# Reading a nanobody interface on a UPF0033 domain

The target, a UPF0033 domain-containing protein from Planctomycetota: MSEKIKEIDLTGLKCPMPIVQLAKLMKQLDAGDEFTAFADDPAFCLDVEAWCNKTGHELLELQNDEKRLIAVIKKKEQ

The starting nanobody: DVQLQASGGGSVQAGGSLRLSCVASQNLSARAIVGWYRQVPGSQRERVALITSRGIHYAGSVEGRFTISRDNAKNSIYLQMNNLKPEDSAVYYCRAIWRESYWGQGTQVTVSS

Predicted complex (target, then binder):
């Protein structure tokens, strides 16, 4: 039995490290799994959108709340 | 600290309906991400429905049958479940995400054939 990772804290990391950590997380997830990422590097907004477009993962939410960015991502079905 | 209280679960025959409610102990931002998840014993918690700024997202197995909604004035999140199937039996958890994630305690839904 394994516990799914539903959240990942990327605050404090700067480009490219937030995306590197997301790529590592994807290796632990099954197709269709959803997770939430928190980040605070301003570059993350553009980087995560580009990464989802390139990989095919679905970006369900991207918010910027002054000091925190929140992304909700679903791993592609394939 | 935000507490979420889910209610409205119960037992119903297949084809029936239930409405789940979830009340937050404090005002949630209208921009908070809110949703419903479910879990059966031995499985991992899965998304049922989620409201984000990009739209409303449903699990494929419930689309067309379930409707998530929110009432910001009442700090409440709802899940209307129609045409229930035995496969929908689970503990249902509400969730709110605003700077961090908050979970309700869960409410049991049991659908008999």
């Amino acid at each position: 039995m394994s516990e799914k990772i539903k959240e990942i804290d990327l605050t404090g990391l700067k480009c490219p490290m937030p995306i590197v950590q997301l790529a590592k997380l994807m290796k632990q997830l099954d197709a269709g799994d959803e997770f939430t990422a928190f980040a605070d590097d301003p570059a993350f907004c553009l980087d995560v959108e580009a990464w989802c477009n390139k990989t095919g993962h679905e970006l369900l939410e991207l918010q910027n709340d002054e000091k925190r960015l929140i992304a909700v991502i679903k791993k592609k079905e394939q | 600290d935000v507490q979420l209280q889910a209610s409205g679960g119960g037992s119903v025959q297949a084809g029936g309906s239930l409405r789940l409610s979830c009340v937050a102990s404090q005002n949630l931002s209208a921009r908070a991400i809110v949703g419903w998840y479910r879990q059966v014993p031995g499985s991992q918690r899965e998304r049922v429905a989620l409201i984000t700024s990009r739209g409303i997202h449903y699990a494929g197995s419930v689309e067309g049958r379930f409707t998530i909604s929110r009432d910001n004035a009442k700090n409440s999140i709802y899940l209307q479940m129609n045409n229930l199937k035995p496969e929908d039996s689970a503990v249902y958890y509400c969730r709110a995400i605003w700077r961090e994630s908050y979970w309700g305690q869960g409410t049991q839904v049991t659908v008999s054939s």

The site lies mainly on the target's strands. There, Phe38, Leu60, Ile70 and Val72 offer nonpolar surface, while Glu7, Glu34 and Glu61 supply negative charge. A neighboring target loop carries Asp65, Lys67 and Arg68.

All structures and binding outcomes here are computed, not measured. Residues are numbered sequentially along each chain, not by an antibody scheme. Every substitution is made in the binder, starting from the baseline, the best design so far.

## CDR1, CDR2 and the strand around target Glu61

What happens when Ile33 to Pro is paired with Trp98 to Phe? Ile33, in CDR1, rests against target Glu61, while Trp98, in CDR3, grazes target Gln63 and Asp65.

The design comes out ahead in the prediction and becomes the baseline. Pro33 keeps the Glu61 contact, Phe98 has no steady partner, and binder Arg31 now lies against target Gln63. Proline may stiffen CDR1, but this design alone cannot separate the two substitutions.

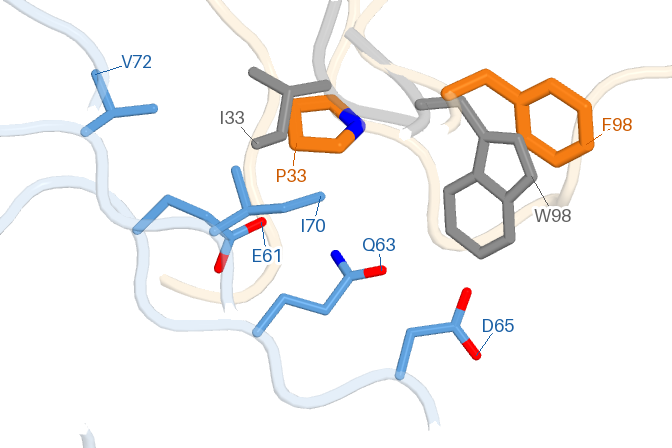
Ile33 to Pro and Trp98 to Phe, with old side chains gray, new ones orange, and target Glu61, Gln63, Asp65, Ile70 and Val72 blue. Here and below, any dashes link polar atoms that lie close in one sampled model; the discussion ignores those that don't recur across predictions.

Does Ala32 to Thr matter, at a CDR1 position with no lasting target contact?

It is predicted to be helpful and is carried forward. Thr32 has no steady contact either, but binder Arg54 now meets target Glu61. The effect is probably indirect, perhaps through loop shape.

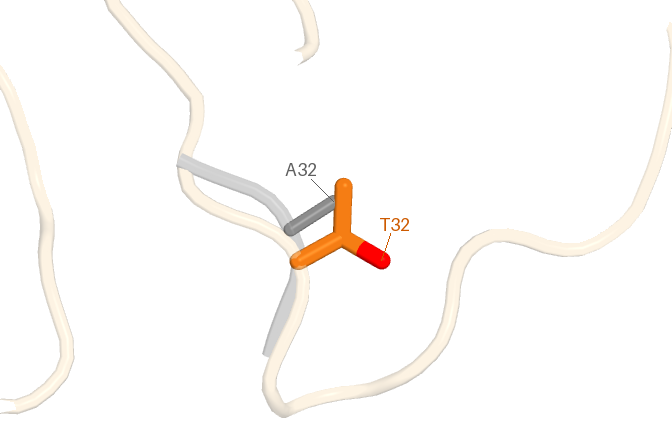
Ala32 to Thr, with no target residue close enough to draw.

In CDR2, Thr52 hydrogen-bonds to the backbone of target Leu60 and sits against that residue and Glu61. How does Thr52 to Asn fare?

The design is far less likely to bind, by the model, and has no reliable bound arrangement. Asparagine may be unable to reproduce threonine's compact pairing of hydroxyl and methyl groups.

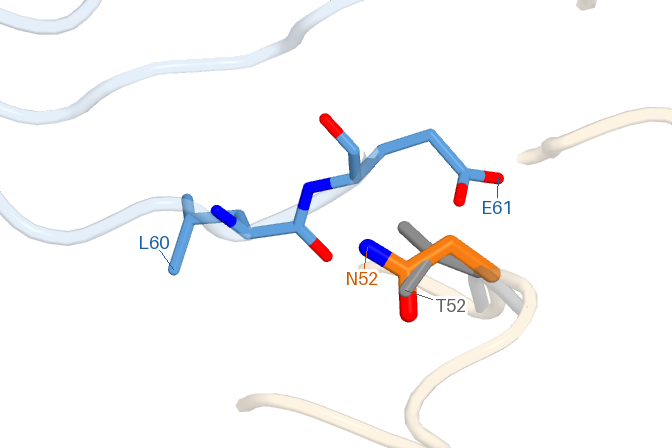
Thr52 to Asn, laid onto the baseline pose beside target Leu60 and Glu61.

What does Pro33 to Leu do, where the proline ring touches target Glu61?

It is computed to be strongly unfavorable. Leucine still reaches Glu61, but binder Arg54 loses its contact there, and binder His57 loses a hydrogen bond to the target's Leu60 backbone. The larger side chain may displace CDR2.

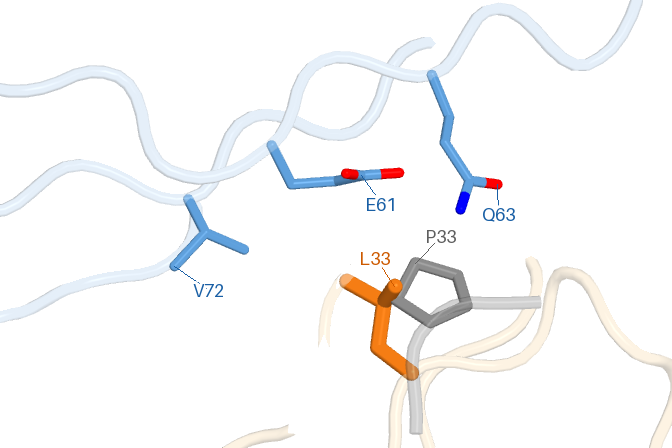
Pro33 to Leu near target Glu61, Gln63 and Val72.

## CDR3 across the target's sheet and loop

Ile97 lies on target Phe38 and Ile70. What follows from Ile97 to Pro?

The design falls far behind in the prediction, with no dependable placement on the target. Proline likely covers less of this nonpolar patch while also constraining the backbone.

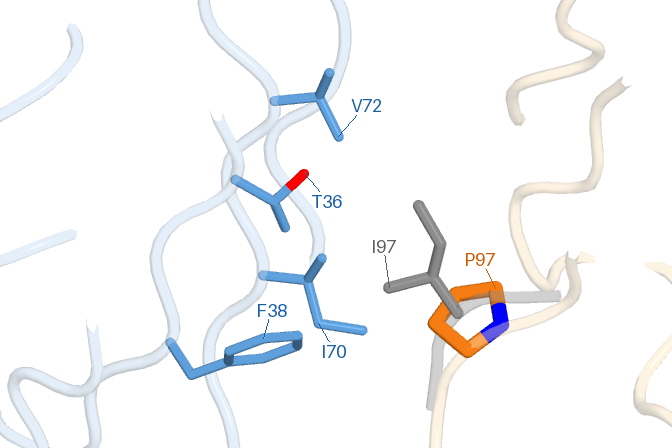
Ile97 to Pro, overlaid on the baseline pose with target Thr36, Phe38, Ile70 and Val72.

In the current baseline, Phe98 brushes target Phe38 and Ile70. What about Phe98 to Trp, restoring the original residue?

It is predicted to be harmless, with no clear gain, so Phe98 stays. Tryptophan lightly touches the same residues and target Asp65, and binder Arg31 gains a hydrogen bond to target Gln63. The near tie suggests that Pro33 supplied the benefit of the earlier pair.

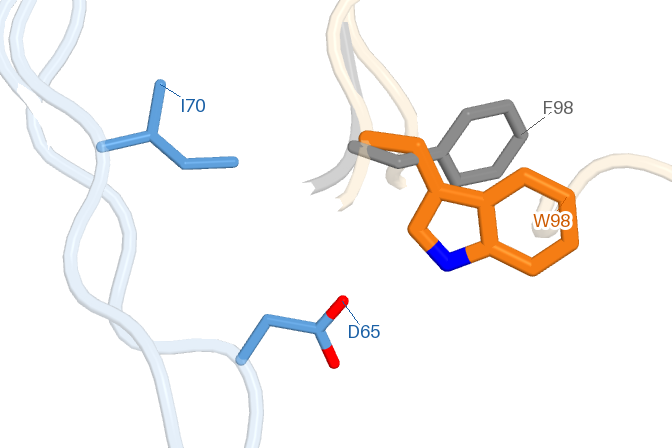
Phe98 to Trp beside target Asp65 and Ile70.

Ser101 hydrogen-bonds to target Glu7. How does Ser101 to Asn compare?

It is predicted to diminish binding sharply. Asn101 only skims target Glu7, Thr36 and Phe38, and binder Arg95 loses its salt bridge to Glu7. The bigger side chain seems to disturb both links to this glutamate.

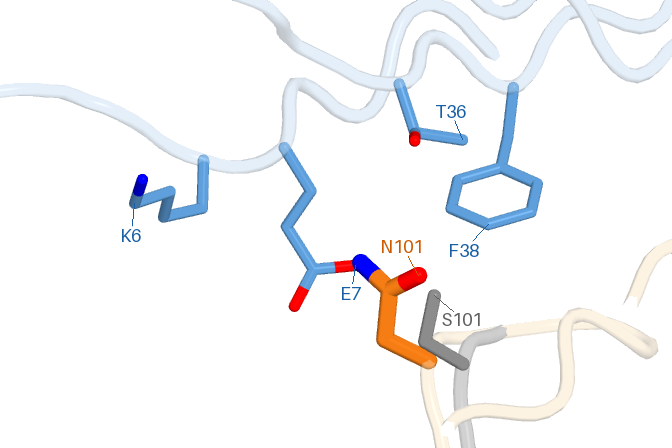
Ser101 to Asn among target Lys6, Glu7, Thr36 and Phe38.

And Ser101 to His, which puts a ring in place of the hydroxyl bonded to target Glu7?

This design comes out far behind in the prediction, and its bound position is uncertain. Together, the two replacements suggest that there is room only for a small hydrogen-bond donor.

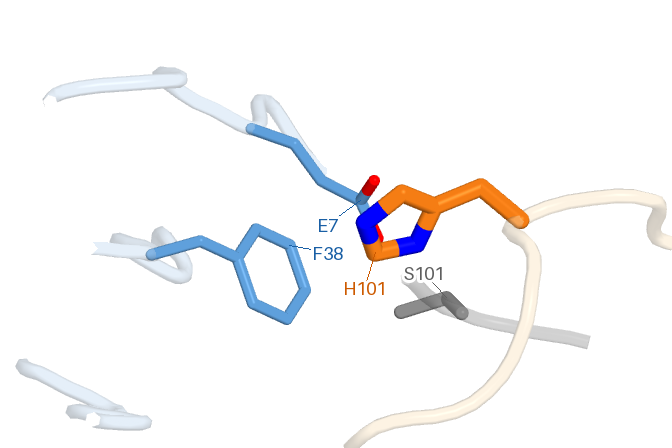
Ser101 to His, placed on the baseline pose near target Glu7 and Phe38.

Arg99 presses against target Arg68, bringing two positive charges together. What is the effect of Arg99 to Gly?

It is predicted to boost binding greatly, and the design becomes the baseline. The Gly99 backbone hydrogen-bonds to target Asp65 and Arg68, and binder Phe98 settles against target Asp65 and Lys67. Binder Arg31 trades its packing against target Gln63 for a hydrogen bond. Removing charge and bulk probably lets the two loops draw closer.

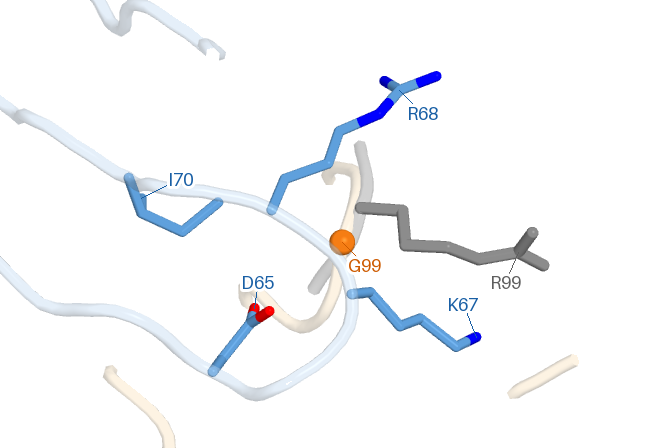
Arg99 to Gly facing target Asp65, Lys67, Arg68 and Ile70.

Arg95 forms salt bridges with target Glu7 and Glu34 and a hydrogen bond with target Thr36. What does Arg95 to Lys change?

Although it keeps the charge, it is computed to be highly unfavorable. Lys95 loses both bridges and scarcely reaches Thr36. In the binder's framework, Tyr37 leaves target Ile5, and Gln39 and Arg45 lose hydrogen bonds to the target's Glu3 backbone. Arginine's broad, forked tip can likely span partners that a single amine cannot.

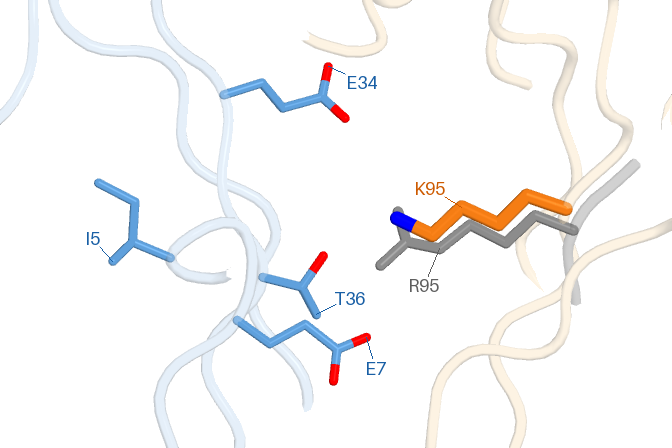
Arg95 to Lys with target Ile5, Glu7, Glu34 and Thr36.

How does Gly99 to Lys fare, given glycine's backbone hydrogen bonds to target Asp65 and Arg68?

By the model, the design is much less likely to bind. Lys99 lies against Arg68 without those bonds, and binder Phe98 loses its hold on target Asp65 and Lys67. As with arginine, a long positive side chain appears to hinder a close fit.

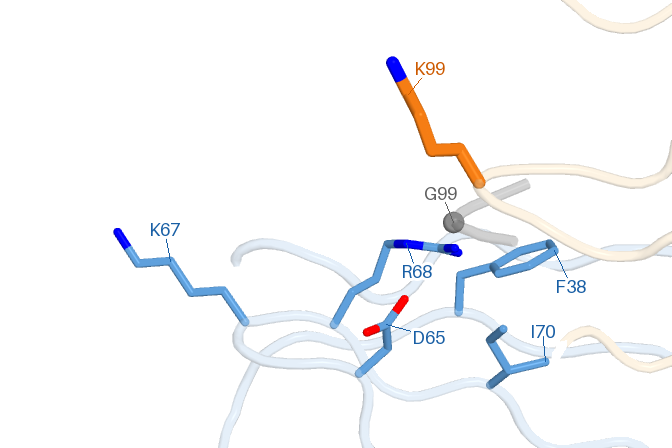
Gly99 to Lys near target Phe38, Asp65, Lys67, Arg68 and Ile70.

## Aromatic side chains near target Leu60 and Lys67

What comes of combining His57 to Phe with Phe98 to Lys? His57, in CDR2, touches target Leu60 and hydrogen-bonds to its backbone, while Phe98 rests on target Asp65 and Lys67.

The pair is predicted to be harmful. Phe57 still touches Leu60 but cannot make the hydrogen bond, and Lys98 only grazes Asp65. Binder Arg31 loses a hydrogen bond to target Gln63, as do binder Gln39 and Arg45 to target Glu3. Either substitution, or both, could be responsible.

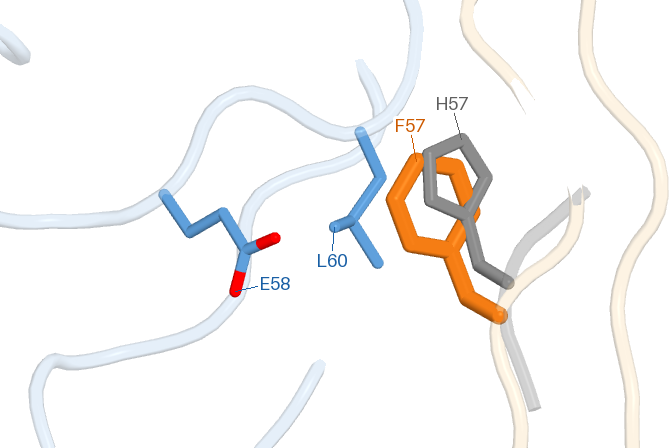
His57 to Phe beside target Glu58 and Leu60.

What does Phe98 to Asp do, placing a negative charge where the ring meets target Asp65 and Lys67?

The design comes out behind in the prediction. Asp98 forms a salt bridge with Lys67 but sits near the negative Asp65, and binder Gly99 loses its hydrogen bond to target Arg68. An uncharged ring seems to suit this mixed-charge loop better.

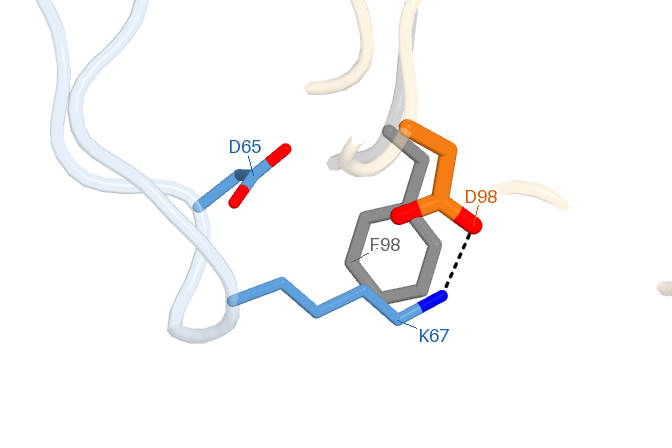
Phe98 to Asp with target Asp65 and Lys67.

Tyr102, in CDR3, makes only glancing contact with target Lys67. Does Tyr102 to Gln make a difference?

It is computed to be unfavorable. Gln102 has no steady target partner, and so small a change in contacts does not explain the result.

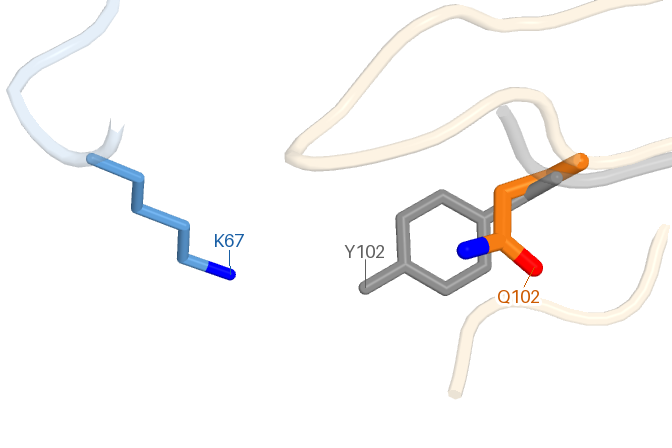
Tyr102 to Gln near target Lys67.

## The nonpolar center and its borders

Leu50, in CDR2, sits against target Val72. What results from Leu50 to Ile?

The substitution is predicted to be very harmful, and no trustworthy complex emerges. The two residues are the same size, so isoleucine's branch next to the backbone may be what spoils the fit.

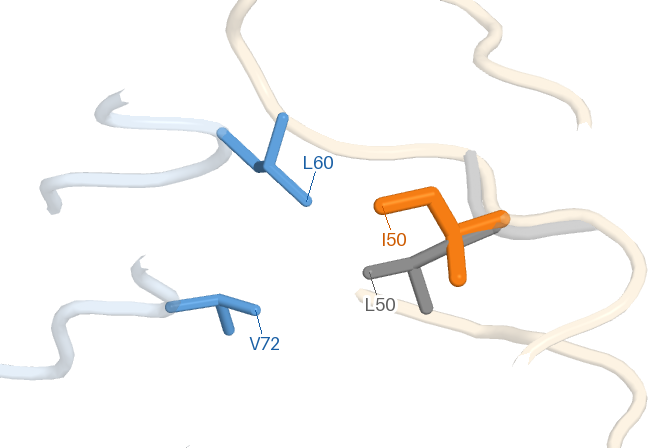
Leu50 to Ile, superimposed on the baseline pose with target Leu60 and Val72.

Pro33 still touches target Glu61. How does Pro33 to Leu behave now that the baseline includes Gly99?

Again it falls far behind in the prediction. Leucine keeps the Glu61 contact, but binder Arg31 and Gln39 lose hydrogen bonds to target Gln63 and Glu3, respectively, and binder Tyr37 parts from target Ile5. Such scattered losses suggest a shift in how the whole nanobody sits.

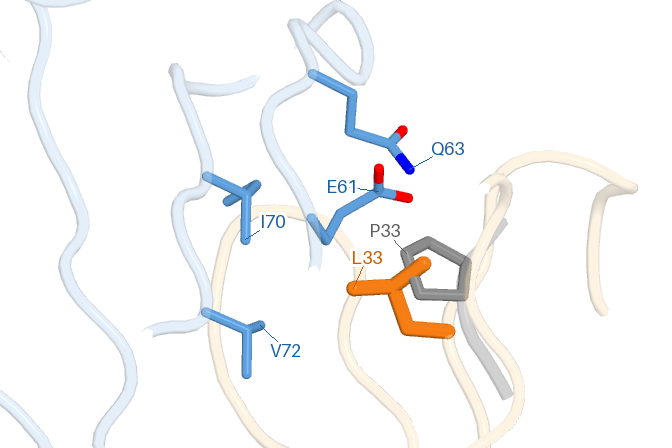
Pro33 to Leu among target Glu61, Gln63, Ile70 and Val72.

What about Ile97 to Val, which takes one carbon from the side chain lying on target Phe38 and Ile70?

It is predicted to diminish binding severely, leaving the bound arrangement unresolved. With the proline result, this suggests that the patch needs isoleucine's full reach.

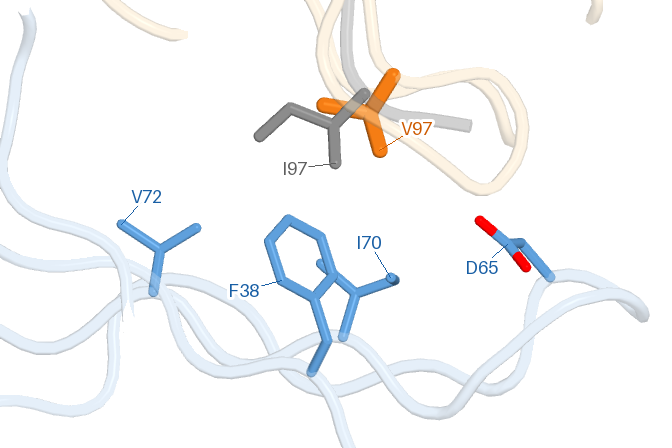
Ile97 to Val, laid onto the baseline pose with target Phe38, Asp65, Ile70 and Val72.

How does Phe98 to Pro fare, where the aromatic ring leans on target Asp65 and Lys67?

The model makes this design far less likely to bind and cannot place it with confidence. Proline removes the aromatic surface and may bend the backbone that neighboring Gly99 uses for hydrogen bonding.

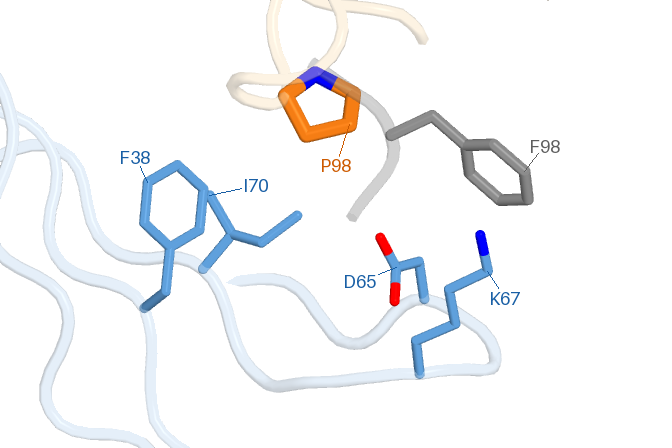
Phe98 to Pro, overlaid on the baseline pose near target Phe38, Asp65, Lys67 and Ile70.

## The whole interface

The best design carries Ala32 to Thr, Ile33 to Pro, Trp98 to Phe and Arg99 to Gly. It comes out far ahead of the start in the prediction, with a confidently modelled interface.

Its sequence: DVQLQASGGGSVQAGGSLRLSCVASQNLSARTPVGWYRQVPGSQRERVALITSRGIHYAGSVEGRFTISRDNAKNSIYLQMNNLKPEDSAVYYCRAIFGESYWGQGTQVTVSS

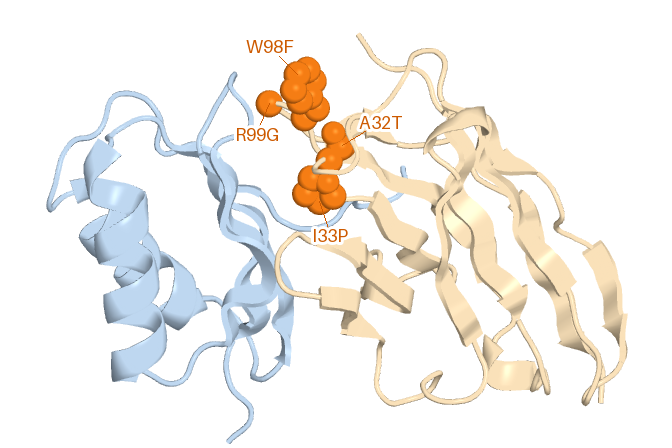
The final complex, with the target pale blue, the binder pale orange, and side chains that differ from the start as orange spheres.

The predictions favor a binder with closely fitted nonpolar side chains: Ile97 on target Phe38 and Ile70, and Leu50 on target Val72. Around these, they favor Arg95 bridging target Glu7 and Glu34, a small Ser101 bonded to target Glu7, and Thr52 bonded to the target's Leu60 backbone. CDR1 does best with Thr32 and a compact Pro33. The target's charged loop is best met by an aromatic ring at binder position 98 and glycine at 99.

The predictions argue against long positive side chains at binder position 99, aspartate or proline at 98, and extra bulk at 33 or 101. Even close chemical relatives at 50, 52, 95 and 97 are computed to be costly, so exact shape appears to matter there along with charge and polarity.